Scientist: The target is an AAA family ATPase from Chloroflexota: MPGAVEPSHPRIAIVGPCGAGKSTLAAGLSARHFNAHQIAQEHSYVPNMWQVVSKPDILIYLDASFESCNQRKRLDWNLKDHAEQIHRLRHAREYCEIYILTDGLTPDEILTHAVQALEGLI

The starting minibinder is: SEAAEELLDKTFDNYQRAIHALTVRFKASGGGERRAIRRQILAVIRDGMAFLKRFRDEHPDDAEVQDAVAQYLAILAYQAKAVTQ

Folding the sequences together gives this model.
């Protein structure tokens, strides 16, 4: 049987378009003693900026349609702005360990999914 | 506040678009033109950093603004380093 892995406190980064719920998830994970923070990759034309500024051990990608983002947060952003954010996020989308499509989910459901996925990895 | 966060995000996005356009030209340039474009990029970055620091100071109790500014400053610092090497 494989031996026990030495305990670690992995650095968890959260990315996704504006309005996807990154801040709420980061707060919920932190309340459960995970080392989680959001990264503003949706605003950077450097595709791997999330790796440069944070060096996370685990990347969570929160995806959301424009409709969901606009509904959750009254953003002064149009569909073109959303699509540009998704473009900036393309590297993170490819390399994330955890992907959650948040459309139709409550913040508590998103947190539950994230915790379950993290427990499966750690 | 949501209004402060929206203004911060839109303003930073405009800085990123400007820096990106100049960076594309920088990579295609040489000689004196390259040096001139580098100076332009650094000037836009310095202006953006000044805006971010001022915005941070004007919203001292807004945790979302504080977090965003810290990340945006790190992005600008990385971009400045990339054009000085």
């Amino acid at each position: 049987m494989p031996g026990a892995v030495e305990p670690s406190h992995p650095r968890i980064a959260i990315v996704g378009p504006c309005g996807a719920g990154k801040s709420t998830l980061a707060a919920g994970l932190s309340a459960r003693h995970f080392n989680a923070h959001q990264i503003a990759q949706e605003h950077s034309y450097v595709p791997n900026m999330w790796q440069v500024v944070s060096k996370p051990d685990i990347l969570i990608y929160l995806d959301a349609s424009f409709e969901s983002c606009n509904q959750r947060k009254r953003l002064d952003w149009n569909l073109k702005d959303h699509a540009e954010q998704i473009h900036r996020l393309r590297h993170a989308r490819e390399y994330c360990e955890i992907y959650i499509l948040t459309d139709g989910l409550t913040p508590d459901e998103i947190l539950t999914h994230a915790v379950q996925a993290l427990e499966g990895l750690i | 506040s949501e209004a402060a966060e929206e203004l911060l995000d839109k303003t930073f996005d405009n800085y990123q678009r400007a820096i990106h356009a100049l960076t594309v030209r920088f990579k295609a340039s040489g000689g004196g033109e390259r040096r001139a474009i580098r100076r332009q990029i650094l000037a836009v970055i310095r202006d953006g950093m000044a805006f971010l620091k001022r915005f941070r100071d004007e919203h001292p109790d807004d945790a979302e603004v504080q977090d965003a500014v810290a990340q945006y400053l790190a992005i600008l610092a990385y971009q400045a380093k990339a054009v000085t090497q």

All the structures and binding outcomes we discuss are computed predictions, and none has been measured.

What happens to binding when binder Asp9 goes to Val?

Colleague: It is predicted to go down, so Asp9 stays. On helix 1, the aspartate lightly touches target Cys18, His43 and Trp77. The valine variant has no reliable modelled pose, so its contacts cannot explain the loss.

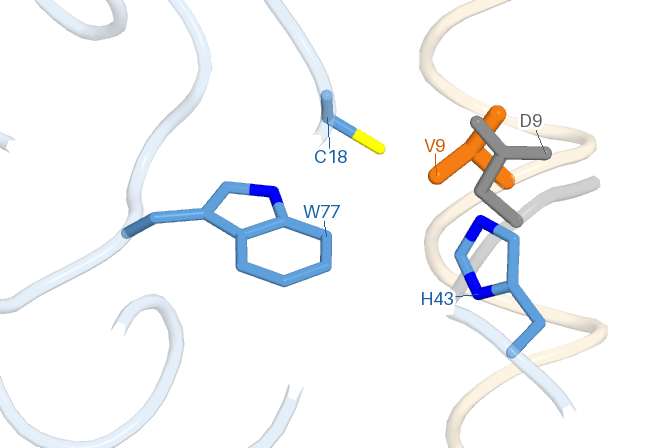
Binder Asp9 to Val, with the old side chain in gray, the new one in orange, and target Cys18, His43 and Trp77 in blue. Throughout, dashed lines are the polar contacts of just the one model drawn; the discussion ignores those that don't recur across predictions.

Scientist: Is a variant with both Glu6 to Asn and Tyr72 to Phe a tighter or a looser binder?

Colleague: Tighter, by prediction, and both are carried forward. On helix 1, Glu6 only brushes target Arg74 and Leu75, whereas Asn6 hydrogen-bonds to the Arg74 backbone. On helix 3, Phe72 lacks tyrosine's hydroxyl, keeps the contact with target Ala40 and adds His43. Binder Glu2 also gains a hydrogen bond to the target's Arg74 backbone, and binder Ile75 meets target Ser44. Either substitution could be responsible.

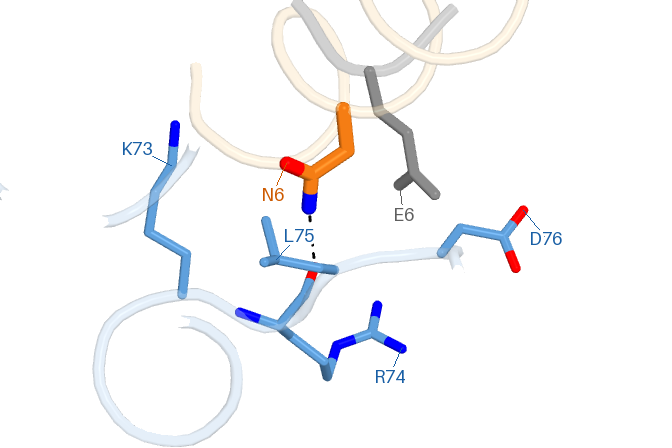
Binder Glu6 to Asn, with target Lys73, Arg74, Leu75 and Asp76.

Scientist: Does Asp9 to His compromise binding relative to the best design so far?

Colleague: Yes, it is expected to, and Asp9 remains. The aspartate now rests against target His43, while histidine touches both His43 and Trp77. That extra contact doesn't explain a loss. Since valine also does worse, this position may prefer a small, negatively charged side chain.

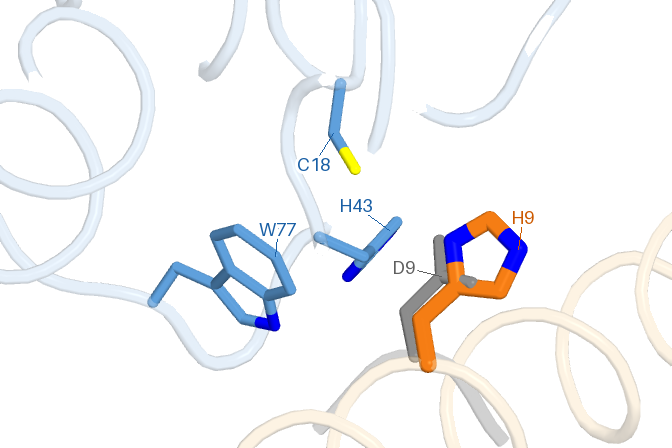
Binder Asp9 to His, with target Cys18, His43 and Trp77.

Scientist: Will the target be bound less tightly after Gln79 to Glu?

Colleague: No, more tightly in the prediction, so Glu79 is kept. Gln79, on helix 3, has no consistent contact with the target, and glutamate only grazes target Ser44. The added negative charge may matter, but so faint a contact leaves the reason open.

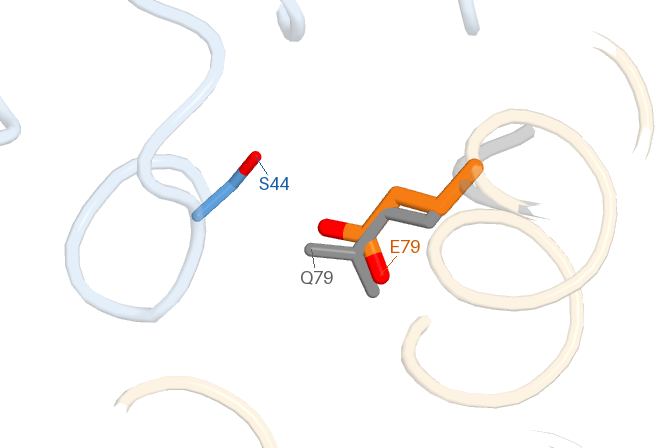
Binder Gln79 to Glu, with target Ser44.

Scientist: Would Glu5 to Asp make this binder worse or better?

Colleague: Neither, as modelled, so Glu5 stays. This helix 1 glutamate forms a salt bridge with target Lys73, which the shorter aspartate loses. That bridge seems to contribute little.

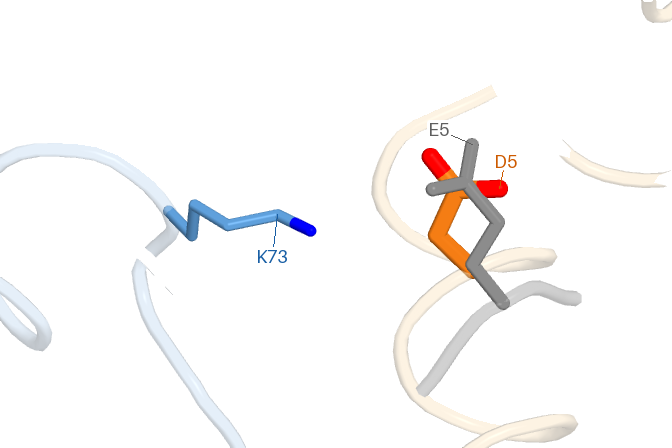
Binder Glu5 to Asp, with target Lys73.

Scientist: Is Tyr78 to Leu harmful or helpful?

Colleague: Apparently neither, going by the prediction, and Tyr78 is retained. Its ring on helix 3 lies against target Val46, Met49 and Val52, a hydrophobic patch where leucine reaches only Met49. Meanwhile binder Gln16 gains a hydrogen bond to the backbone of target His43, binder Ile75 meets that histidine, and binder Asp13 approaches the like-charged target Asp81. The gains and losses may cancel.

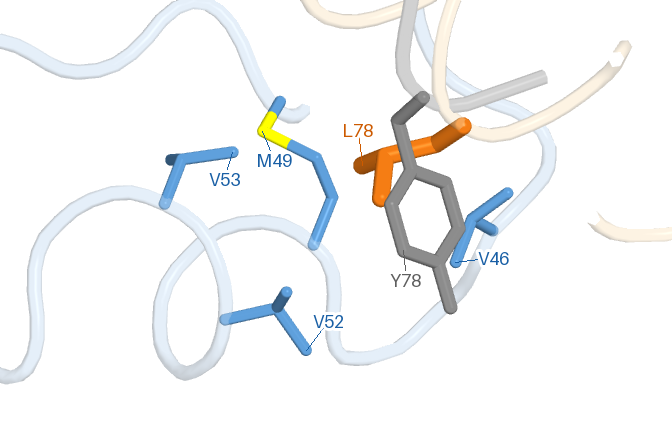
Binder Tyr78 to Leu, with target Val46, Met49, Val52 and Val53.

Scientist: What happens to binding in the Asp67 to Gly variant?

Colleague: It is expected to stay put, so the substitution is left out. Asp67 on helix 3 just skims target Gln38. Glycine gives that up, while binder Asp9 picks up target Cys18. The Asp67 side chain looks dispensable for binding.

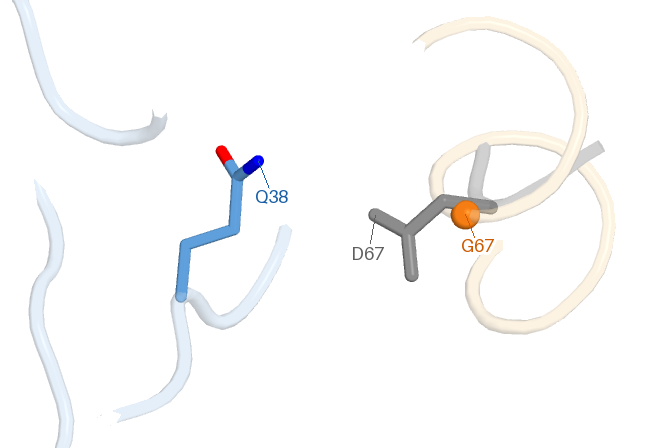
Binder Asp67 to Gly, with target Gln38.

Scientist: Relative to the best design so far, is the Phe12 to Ile variant tighter or looser?

Colleague: Neither; predicted affinity is about the same, and Phe12 stays. From helix 1, both side chains press against target His43, suggesting that a bulky aliphatic group can stand in for the ring. Binder Asp9 gains contact with target Cys18, and binder Glu5 loses its salt bridge to target Lys73.

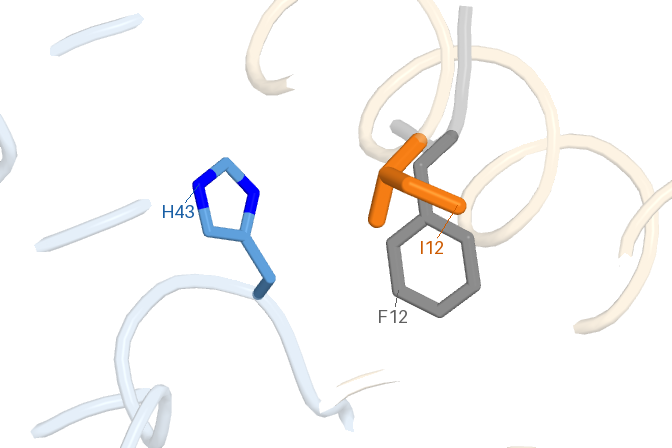
Binder Phe12 to Ile, with target His43.

Scientist: Does Ala82 to Leu compromise binding?

Colleague: No, it's a predicted improvement, and Leu82 is carried forward. Alanine, late in helix 3, makes no lasting target contact, while the longer leucine just reaches target Val46. It may cover a little more of the hydrophobic patch, though that light touch is thin evidence.

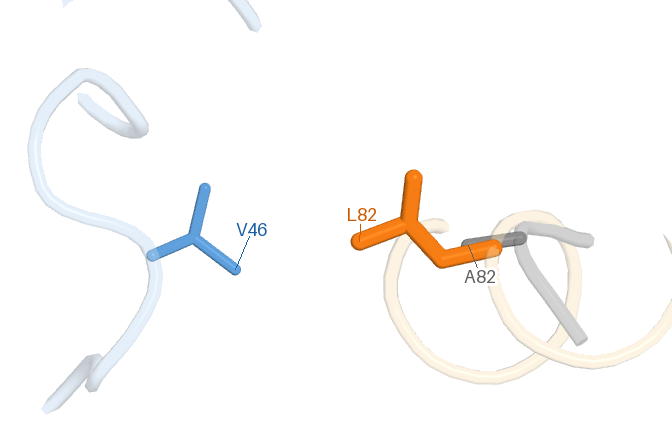
Binder Ala82 to Leu, with target Val46.

Scientist: Will the target be bound less tightly after Glu64 to Tyr together with Gln71 to Leu?

Colleague: Yes, less tightly as computed, so neither helix 3 substitution is kept. Glu64 hydrogen-bonds to target Ser23, which tyrosine merely brushes. Gln71 hydrogen-bonds to the backbone of target Gln38 and Ala40 and nestles against Ile39 and Ala40. Leucine touches Gln38 and Ala40, but its side chain cannot form those bonds. Binder Asp9 also loses target His43. The missing hydrogen bonds are a plausible cause, but the blame can't be divided between the substitutions.

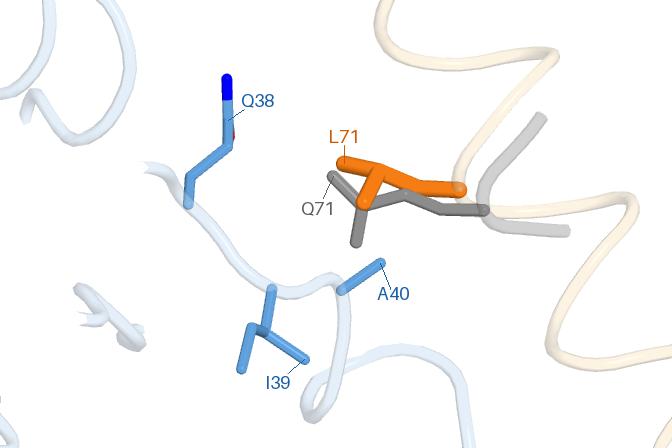
Binder Gln71 to Leu, with target Gln38, Ile39 and Ala40.

Scientist: Would Ala70 to Gly make binding worse or better?

Colleague: Neither is predicted, and Ala70 remains. This helix 3 position has no steady partner on the target with either residue. Glycine generally destabilizes helices, but no clear cost shows here.

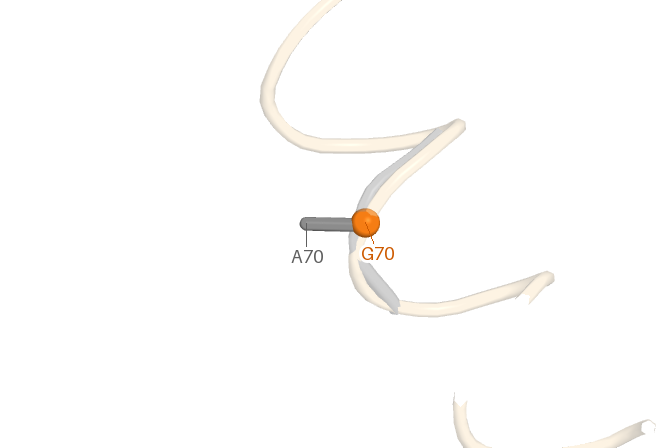
Binder Ala70 to Gly, with no target residue near enough to draw.

Scientist: Is Ala74 to Ile harmful or helpful?

Colleague: Helpful, the prediction says, and Ile74 joins the best design so far. Alanine on helix 3 scarcely reaches target Val53. Isoleucine settles against it, and binder Gln71 now meets that valine too. The larger hydrophobic side chain probably fills space that alanine leaves open.

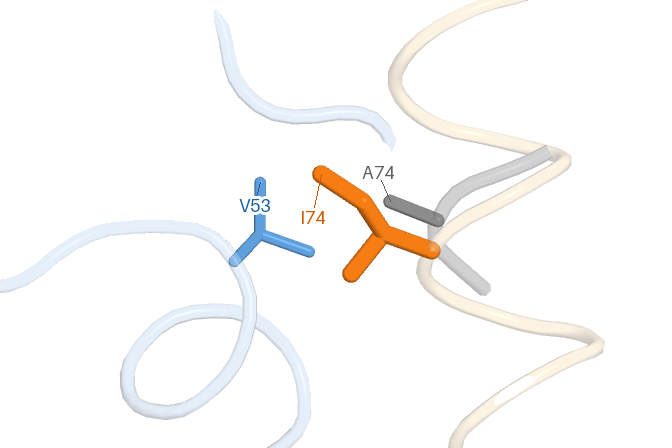
Binder Ala74 to Ile, with target Val53.

Scientist: What happens to binding with Gln71 to Arg?

Colleague: It is predicted to fall, so Gln71 stays. Arginine lies against target Gln38 but loses the backbone hydrogen bonds to Gln38 and Ala40, along with the packing against Ile39, Ala40 and Val53. Binder Gln16, Ile75 and Tyr78 gain contacts, while binder Asp9 loses target His43 and binder Lys10 loses its hydrogen bond to the backbone of target Asp76. As the leucine variant also suggests, glutamine's amide seems well matched to the target backbone here.

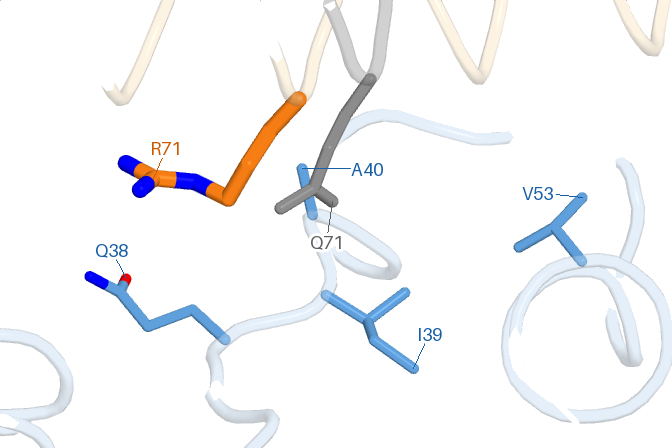
Binder Gln71 to Arg, with target Gln38, Ile39, Ala40 and Val53.

Scientist: Is the Gln16 to Asn variant a tighter or a looser binder?

Colleague: Looser, as modelled, and Gln16 is retained. Both residues sit against target Tyr45 from helix 1. Asparagine adds a hydrogen bond to the backbone of target His43, and binder Glu5 pairs with target Lys73, but binder Gln71 and Ile74 both lose target Val53. The shorter side chain may shift the binder at the expense of helix 3.

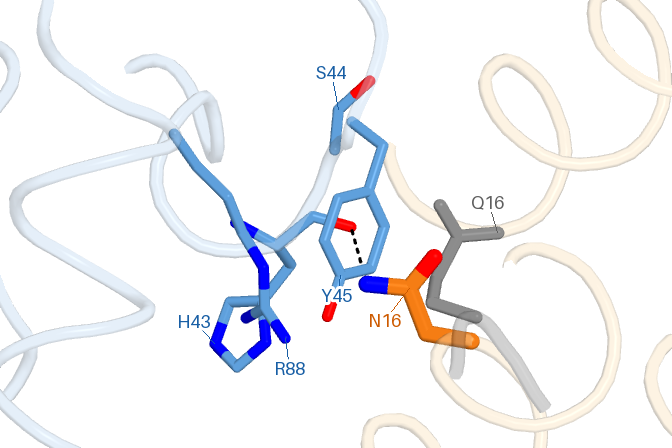
Binder Gln16 to Asn, with target His43, Ser44, Tyr45 and Arg88.

Scientist: Does Phe12 to Gly, combined with Arg17 to Asp, compromise binding?

Colleague: Yes, predicted binding suffers, and both helix 1 substitutions are dropped. Arg17 sits near the like-charged target Arg88, whereas aspartate forms a salt bridge with it and hydrogen-bonds to target Tyr45. Glycine, however, removes Phe12's packing against target His43. Binder Glu2, Glu5 and Asp9 gain interactions, but binder Lys10, Asp13 and Gln71 lose theirs with target Asp76, Trp77 and Val53, respectively. Lost bulk and a more flexible helix may outweigh the better charge pairing, though neither substitution is tested alone.

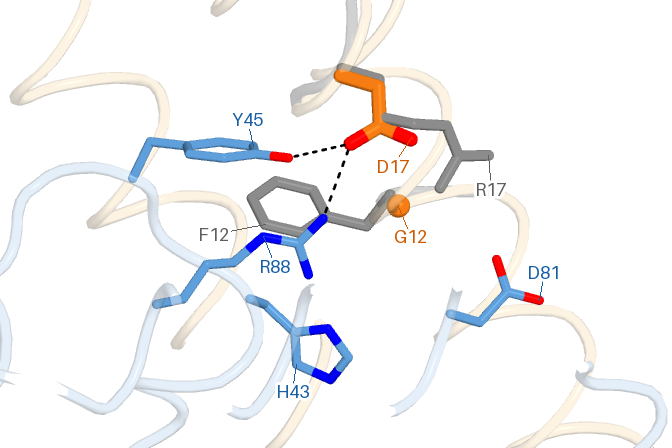
Binder Arg17 to Asp and Phe12 to Gly, with target His43, Tyr45, Asp81 and Arg88.

Scientist: Will the target be bound less tightly after Ile75 to Gln?

Colleague: No, about equally tightly by prediction, so Ile75 stays. On helix 3, it contacts target Ser44 and Met49. Glutamine keeps Met49 and trades Ser44 for a hydrogen bond to the backbone of target Ala40, while binder Gln71 stops packing against that alanine. It looks like an even exchange.

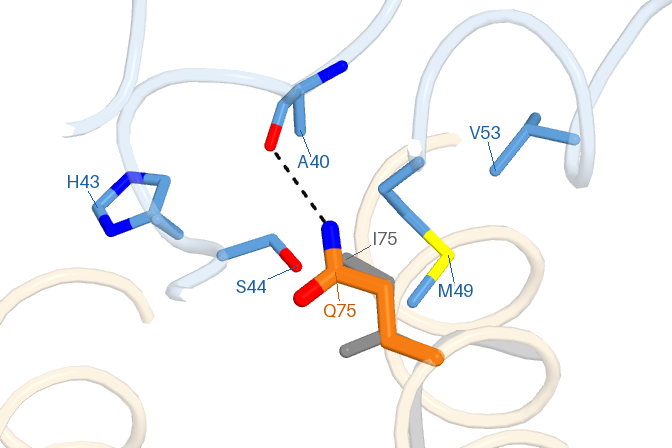
Binder Ile75 to Gln, with target Ala40, His43, Ser44, Met49 and Val53.

Scientist: Would Glu2 to Gln together with Phe72 to Ile make binding worse or better?

Colleague: Worse, as computed, so neither is adopted. Early in helix 1, position 2 only grazes target Lys73 with either residue. Phe72 leans on target Ala40 and His43, and isoleucine holds neither. Binder Asp9 and Asp13 gain contacts, but binder Lys10 loses its bond to target Asp76, and binder Gln71 and Ile74 lose packing against target Ala40 and Val53, respectively. Losing the ring could explain the result, but its effect isn't isolated.

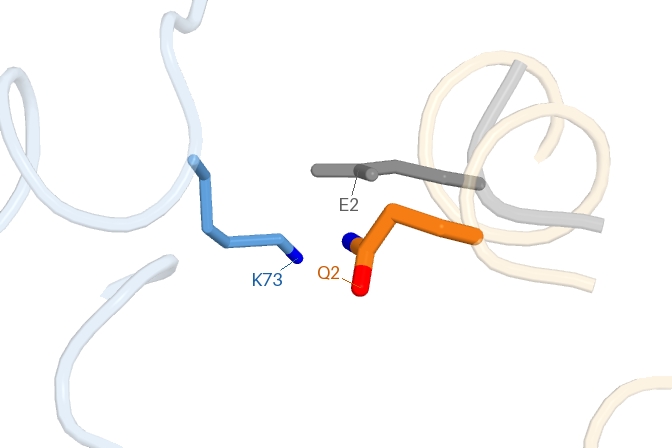
Binder Glu2 to Gln, with target Lys73.

Scientist: Which design is best overall?

Colleague: The one carrying Glu6 to Asn, Tyr72 to Phe, Ala74 to Ile, Gln79 to Glu and Ala82 to Leu. It is predicted to bind far better than the start, with a confidently modelled interface. Its sequence is: SEAAENLLDKTFDNYQRAIHALTVRFKASGGGERRAIRRQILAVIRDGMAFLKRFRDEHPDDAEVQDAVAQFLIILAYEAKLVTQ

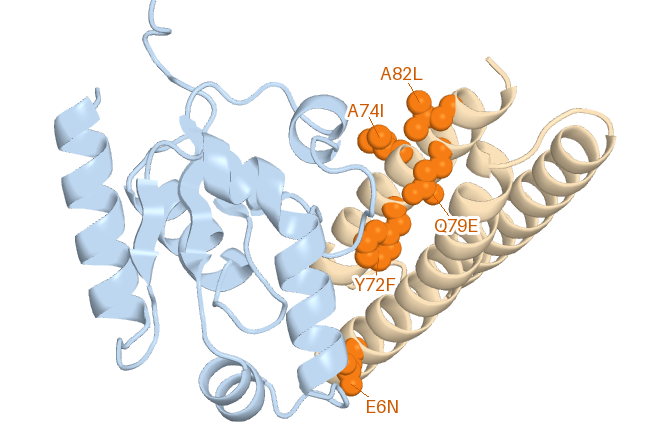
The whole final complex, with the target in pale blue, the binder in pale orange, and side chains that differ from the start as orange spheres.

Scientist: So what does this target want from a binder?

Colleague: The predictions favor hydrophobic packing combined with well-placed polar groups on helices 1 and 3. On binder helix 1, they favor aspartate at 9 and a bulky hydrophobe at 12, both against target His43, and glutamine at 16 against target Tyr45. Binder Lys10 bonds to target Asp76, binder Asp13 engages target His43, Trp77 and Arg88, and binder His20 meets target Tyr45, though no variant tests those positions.

On binder helix 3, they favor glutamine at 71 for the backbone of target Gln38 and Ala40, and a larger hydrophobe such as isoleucine at 74 for target Val53. Phenylalanine at 72 and glutamate at 64 look useful, but only paired substitutions support them. Binder positions 75 and 78 cover target Met49 and tolerate glutamine and leucine, respectively. Binder Glu79 and Leu82 are favored despite little direct contact.

The predictions argue against valine or histidine at 9, asparagine at 16, arginine at 71 and, less certainly, leucine at 71, glycine at 12 and isoleucine at 72. They also discourage adding a hydrogen bond or salt bridge when it costs the packing around target Val53.